# Shaping a minibinder for a sigma factor domain protein

The target is an RNA polymerase sigma factor 70 region 4 type 2 domain-containing protein from Sphingomonadales, possibly just one domain of it. Its binding site is mostly helical, with aromatic and aliphatic side chains lying among several arginines.

Target sequence: MNGKSVLEPGVPLERDRHAVMRAWLRKLPERTLMVFIAHRVEGKSYAEIAAELRIGEWRVRWHMRRAIRHIIKIGKPYREAFAALDPISQQVMELAWDGLLNDRIALRLGLSVRDVETRMAAALVALHKAATL

The binder has 68 residues in three helices and starts as: MSEALKIFLEMRDSSKKFIEDLKKSGEITDEEAEDVFYFFAFPMYLYYLALMNGSSPEELIKRLEKKQ

The two are predicted to dock like this:
């Protein structure tokens, strides 16, 4: 069985752009996750969600607050792991998040492209390890 | 720019707007907003790289760990 590639003709570039987020939120109670996804991904107002689920808007806000507390709990170790990176690796990641490709990052920082790639890989591994706590 | 990069930038901008709306509504503080940003930024960037490499995010991470 051949693996999929982003370069293959007809392969959708995005099937669920929120798939990683969903996976990291799977520990939320089902109703709480449903409310968060309806608001964050589907763009529904709290009032629309309340009407659809036939619950009070205060309960929708309660679910959202529960989801947000969980997100903060996950985000804090990411932020701490980022802060622990050396300053050059922080700059690499910040420029990557701004949308610069590796060759432009390398030019901006006076690094080789290979050095940028190495730093980026190490940073992503470190951040991923922090998320597993 | 590539399609994967376009998707990444759209998700980044959507996340920034979502966080700003939570701050404006008083649902999060400025410090909490930074924690929320990192929750969105890492999965979003990992998805972007996985899409570019034609792999799952889990496979990509394993490959990167092997290189370390």
């Amino acid at each position: 069985m051949n693996g999929k590639s982003v370069l293959e003709p007809g392969v959708p570039l995005e099937r669920d752009r929120h798939a990683v987020m969903r996976a990291w939120l799977r520990k939320l109670p089902e109703r709480t996750l449903m409310v968060f996804i309806a608001h964050r991904v589907e763009g529904k107002s709290y009032a629309e969600i309340a009407a659809e689920l036939r619950i009070g808007e205060w309960r929708v806000r309660w679910h959202m607050r529960r989801a947000i507390r969980h997100i903060i709990k996950i985000g804090k170790p990411y932020r701490e792991a980022f802060a622990a990176l050396d300053p050059i690796s922080q700059q690499v990641m910040e420029l990557a998040w701004d949308g610069l490709l590796n060759d432009r990052i390398a030019l901006r920082l006076g690094l080789s492209v290979r050095d940028v790639e190495t730093r980026m890989a190490a940073a992503l591994v470190a951040l991923h390890k922090a998320a597993t706590l | 720019m590539s399609e994967a990069l376009k998707i990444f930038l759209e998700m980044r901008d959507s996340s920034k707007k979502f966080i700003e709306d939570l701050k404006k509504s008083g649902e999060i503080t400025d410090e909490e907003a930074e924690d929320v940003f990192y929750f969105f930024a890492f999965p979003m960037y990992l998805y972007y790289l996985a899409l570019m490499n034609g792999s799952s995010p889990e496979e990509l991470i394993k490959r990167l760990e092997k290189k370390q």

Every structure and every effect on binding described here is predicted by computation, not measured. Each mutant is compared with the parent, meaning the best design so far, and its replacements are carried forward only if it does better.

## Helix 2 and the target's charged and N-terminal regions

Binder D35 lies against target I72 and K76 and forms salt bridges with K76 and R79. What happens when D35→N removes its charge? Predicted affinity hardly moves, and the parent stays. The asparagine hydrogen-bonds to target R79 and the backbone of I72, which may compensate for the lost salt bridges.

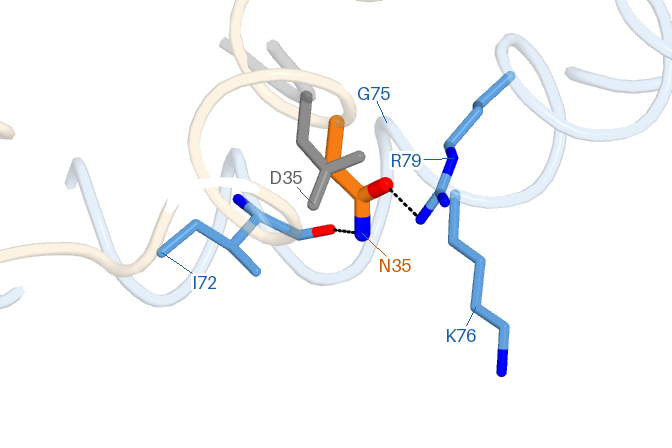
D35→N, with the old side chain in gray, the new one in orange and target I72, G75, K76 and R79 in blue. Each close-up shows one of several predicted models, with close polar atoms joined by dashes; the discussion ignores those that don't recur across predictions.

Binder L51 rests on target L13, so how does the small, polar replacement L51→S fare? The modelled interface improves, and this mutant becomes the parent. The serine has no consistent target partner in this model, so its contacts do not explain the gain.

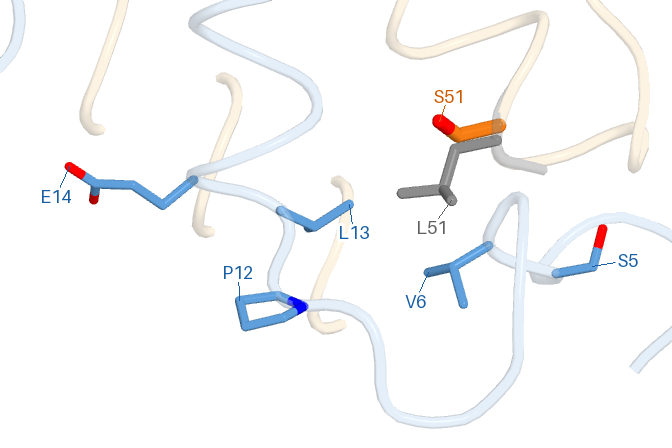
L51→S beside target P12, L13 and E14.

In this parent, binder Y47 touches target V20. Does Y47→E, an acid in place of a ring, make a difference? It is computed to be about neutral and is not kept. Glutamate still reaches target V20 and adds a hydrogen bond to W24, while binder S15 loses its bond to target R40.

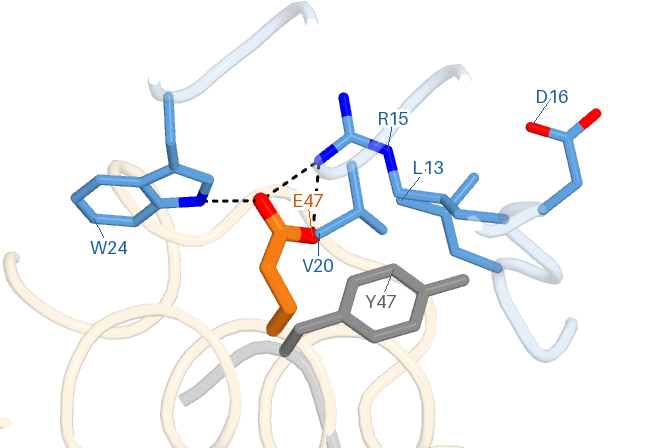
Y47→E with target L13, D16, V20 and W24.

## Around target W97

What follows from F8→M, where the binder's phenylalanine leans on target W97? Predicted affinity falls, so F8 stays. Methionine finds no lasting contact, suggesting that a flexible chain is a poor substitute for a flat ring against this tryptophan.

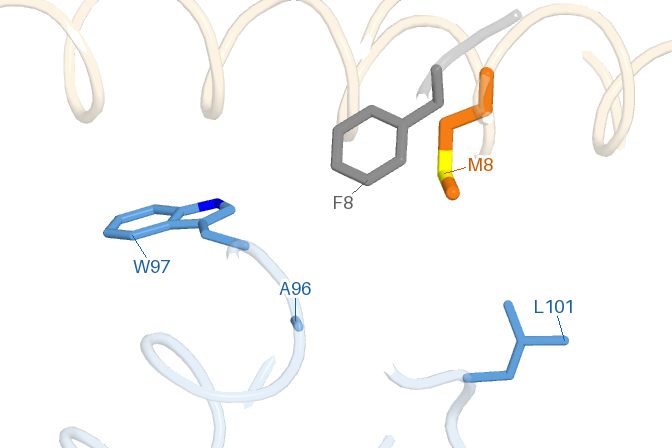
F8→M near target A96, W97 and L101.

Binder Y38 sits among target Y78, R79, F82 and W97. How does Y38→L suit these neighbors? It is predicted to improve binding and is carried forward. Leucine touches the same residues, so an aromatic ring is not needed to reach them, although the reason for the gain is unclear.

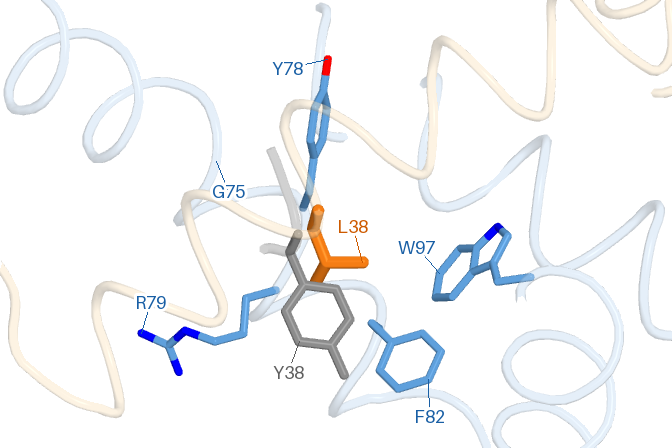
Y38→L among target Y78, R79, F82 and W97.

## Along the target helix from I68 to R79

Next door, binder F39 meets target W24, L25, I71 and I74. What does the similar replacement F39→L do? The modelled interface deteriorates, and the mutant is dropped. Leucine picks up target G75 and Y78 but no longer reaches L25, so the larger ring probably fills this hydrophobic pocket better.

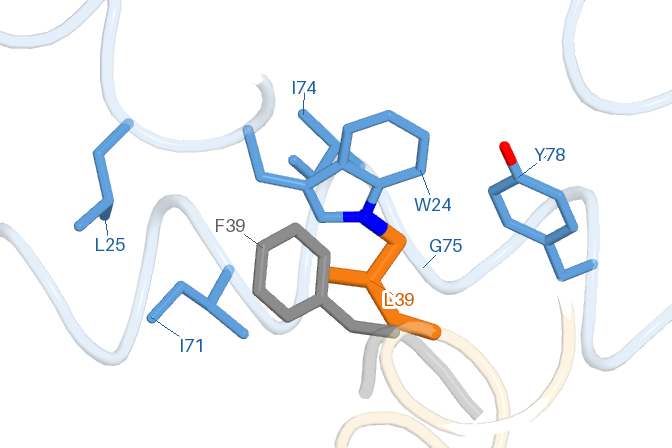
F39→L with target W24, L25, I71, I74 and Y78.

Binder I28, in a loop, only grazes target I68, R69 and I72. Does I28→Q matter? Predicted affinity falls steeply, and isoleucine is retained. Glutamine does settle against target I68, so the local contacts do not account for the loss. One possibility is that isoleucine helps hold the binder's helices in position.

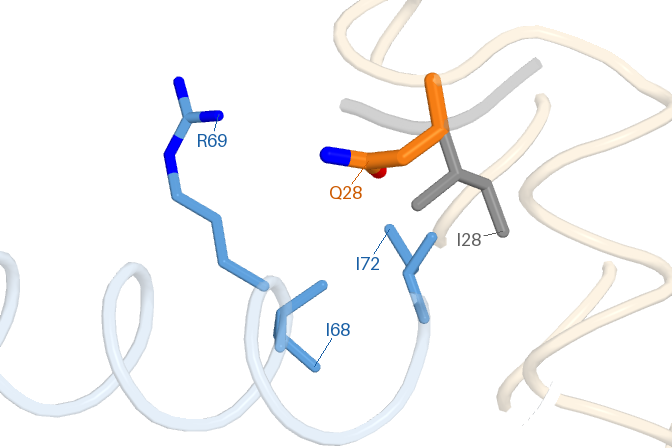
I28→Q next to target I68, R69 and I72.

Binder F8 contacts target W97, while binder D35 lies along target I72, G75 and K76 and pairs with R79. What if F8→W and D35→H arrive together? The pair is computed to be strongly unfavorable and is discarded. Tryptophan stays on target W97 and hydrogen-bonds to its backbone, whereas histidine loses I72 and the R79 salt bridge. Those losses may contribute, but neither replacement is tested alone.

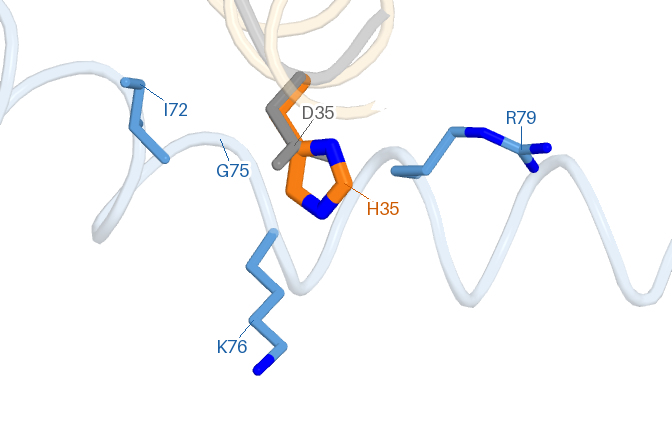
D35→H facing target I72, G75, K76 and R79.

Binder D35 still has those partners, and binder P43, within helix 2, touches target W24. How does D35→N combine with P43→N? Predicted affinity rises, and both enter the parent. Binder N35 hydrogen-bonds to target R79 and the I72 backbone, while binder N43 keeps target W24 and gains a hydrogen bond to Y78. Removing a proline may also relax the helix. Since D35→N alone is neutral in the starting design, the gain plausibly involves P43→N, though it could require both.

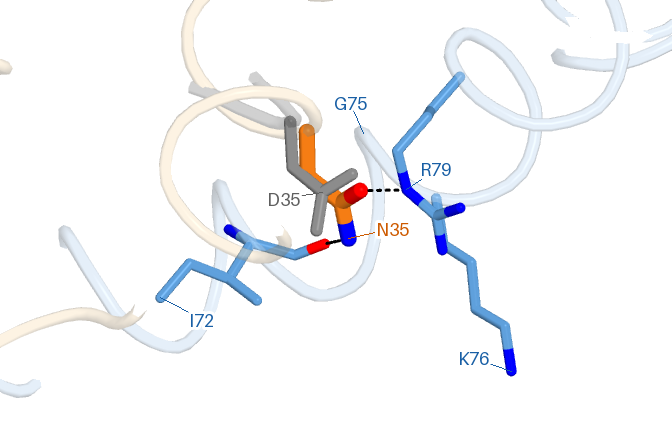
D35→N alongside target I72, G75, K76 and R79.

Binder L5 just brushes target G99 and L101, and binder F39 now nestles among target W24, L25, I71, I74 and Y78. What comes of adding charges through L5→E and F39→R? This mutant is predicted to impair binding severely and goes no further. Glutamate remains peripheral. Arginine hydrogen-bonds to target Y78 but gives up L25, I71 and I74, and binder N43 loses its own bond to that tyrosine. A charge in a hydrophobic pocket is the likelier cause, although the two effects cannot be separated.

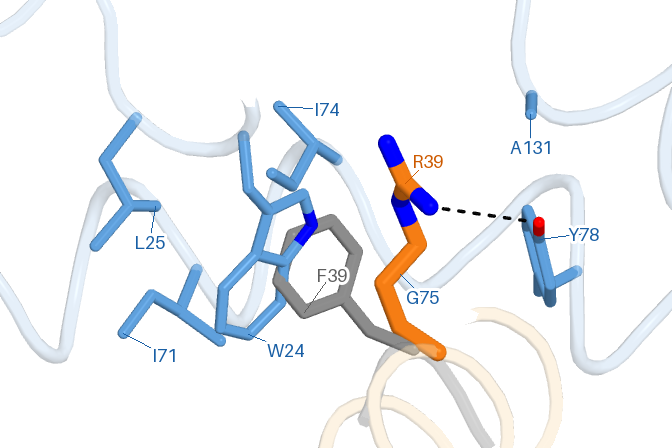
F39→R with target W24, L25, I71, I74 and Y78.

## Target R40, the aromatic residues and the C-terminal helix

Binder S14 hydrogen-bonds to target R40. What does S14→D achieve by offering the arginine an opposite charge? Predicted binding is essentially unchanged, so serine stays. A salt bridge does form, but the cost of drawing water away from the charges may cancel its benefit.

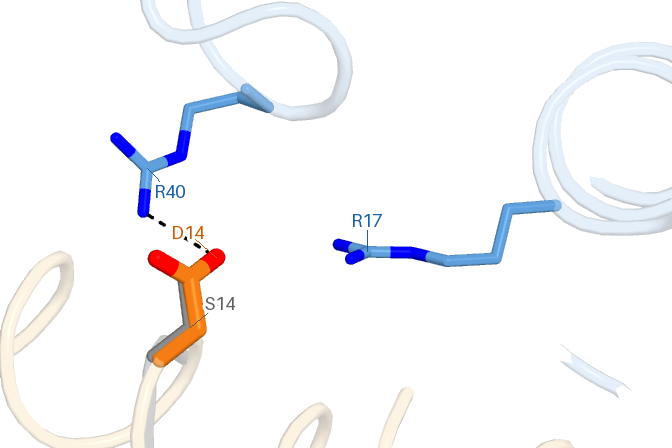
S14→D near target R17 and R40.

On helix 3, binder L64 lies against target A121 and L124. How is the bulkier L64→F received? The modelled interface is about as good as before, and the parent stands. The ring touches target A121 but not L124, a reminder that a larger side chain need not reach more of the target.

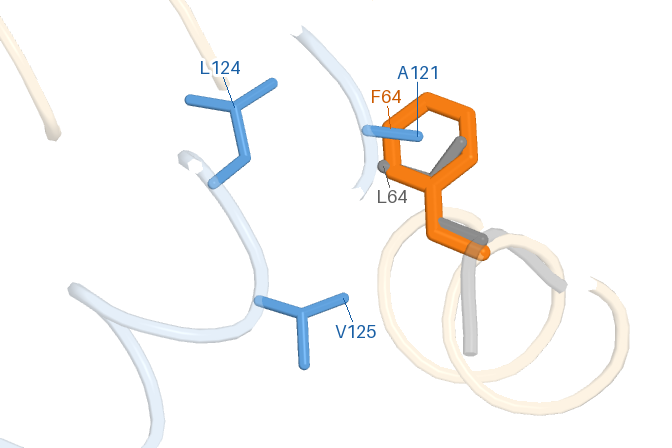
L64→F beside target A121, L124 and V125.

Binder L38 contacts target Y78, R79, F82 and W97, and binder Y47 contacts target V20 and W24. What happens when the reversal L38→Y is paired with Y47→E? Predicted affinity holds level, and neither is adopted. Both positions keep their partners. Leucine's earlier advantage may depend on the surrounding sequence, or the glutamate may offset its loss.

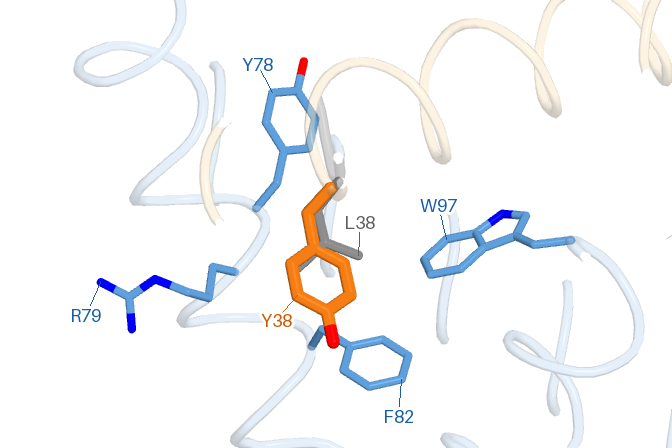
L38→Y among target Y78, R79, F82 and W97.

Binder A4 scarcely reaches target E14, whereas binder F42 fits against target Y78, L124, L127 and H128. Where do A4→H and F42→L lead? Together they are computed to be unfavorable and are set aside. Histidine makes no stable contact, and leucine lets go of target L124 and H128. Reduced packing on this target helix is a reasonable explanation, but the histidine could also play a part.

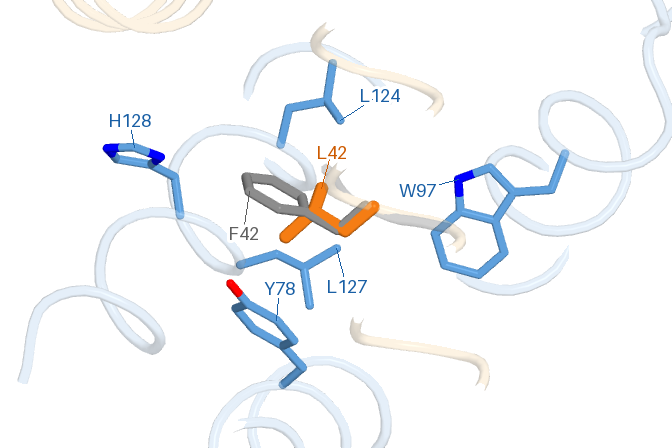
F42→L with target Y78, L124, L127 and H128.

## Target I68 and the periphery

Binder V36 touches target I71 and I72. Does the longer side chain of V36→M change anything? The computed effect is negligible, and valine remains. Methionine extends to target I68, but contacts elsewhere slip, including that of binder F40 with target W24, perhaps balancing the addition.

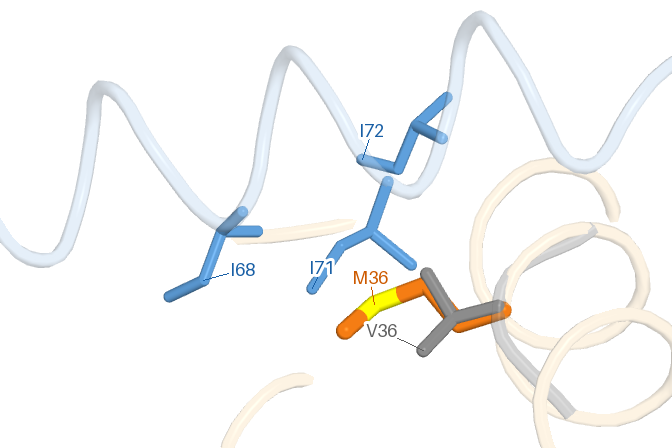
V36→M beside target I68, I71 and I72.

Binder F18 covers target F36, R40, M64 and I68. What about enlarging its ring with F18→W? Predicted affinity stays much the same, so the parent is unchanged. Tryptophan keeps all those partners except target M64, suggesting that this patch accepts either aromatic side chain.

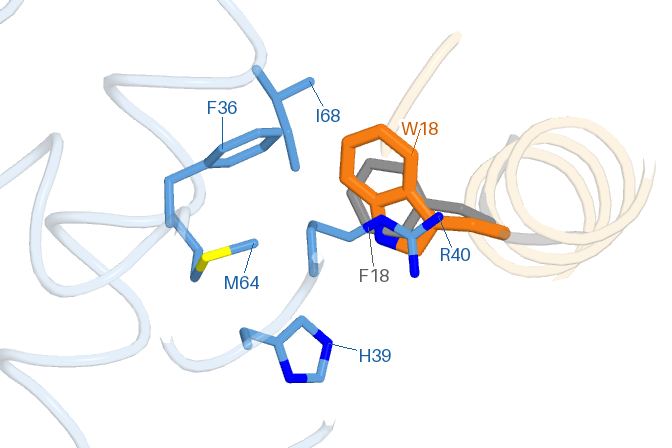
F18→W with target F36, R40, M64 and I68.

Binder S55 sits in a loop without a regular target partner. Does S55→V have an effect? The modelled interface neither improves nor deteriorates appreciably, and serine is kept. Valine also makes no persistent contact, which probably explains the indifference.

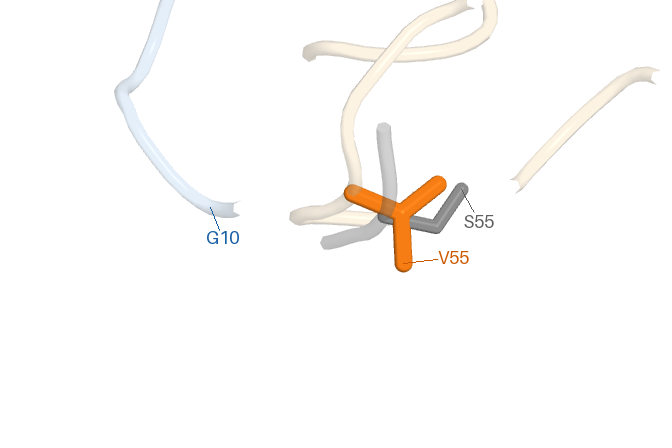
S55→V and target G10.

## What this target wants from a binder

The best design carries L51→S, Y38→L, D35→N and P43→N. It is predicted to bind far better than the starting design, and its interface is modelled with confidence.

Its sequence is: MSEALKIFLEMRDSSKKFIEDLKKSGEITDEEAENVFLFFAFNMYLYYLASMNGSSPEELIKRLEKKQ

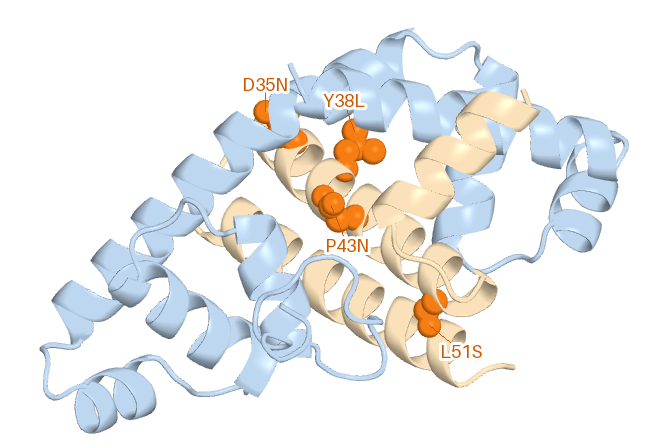
The whole final complex, with the target in pale blue, the binder in pale orange and side chains that differ from the start as orange spheres.

The predictions favor a hydrophobic face on binder helix 2. Phenylalanine at binder position 39 fills the pocket of target W24, L25, I71 and I74, with binder F40 alongside. Binder F42 spans target Y78 and the helix bearing L124, though it is tested only in a pair. Target W97 is met by binder F8, L38, A41 and Y45. Phenylalanine is the best-supported choice at position 8, while leucine suffices at 38.

Among the binder's polar positions, the predictions favor asparagines at 35 and 43 together, hydrogen-bonded to target R79, the I72 backbone and Y78. They also favor serine at 51, which bonds to target E14 in the final model. Binder positions 14, 18, 36, 47, 55 and 64 tolerate the alternatives tried without a predicted gain.

The models argue against shrinking or charging the binder's central phenylalanines, replacing F8 with methionine, or putting glutamine in place of the lightly contacting I28. An added salt bridge or a bulkier side chain is not, by itself, enough to raise predicted affinity.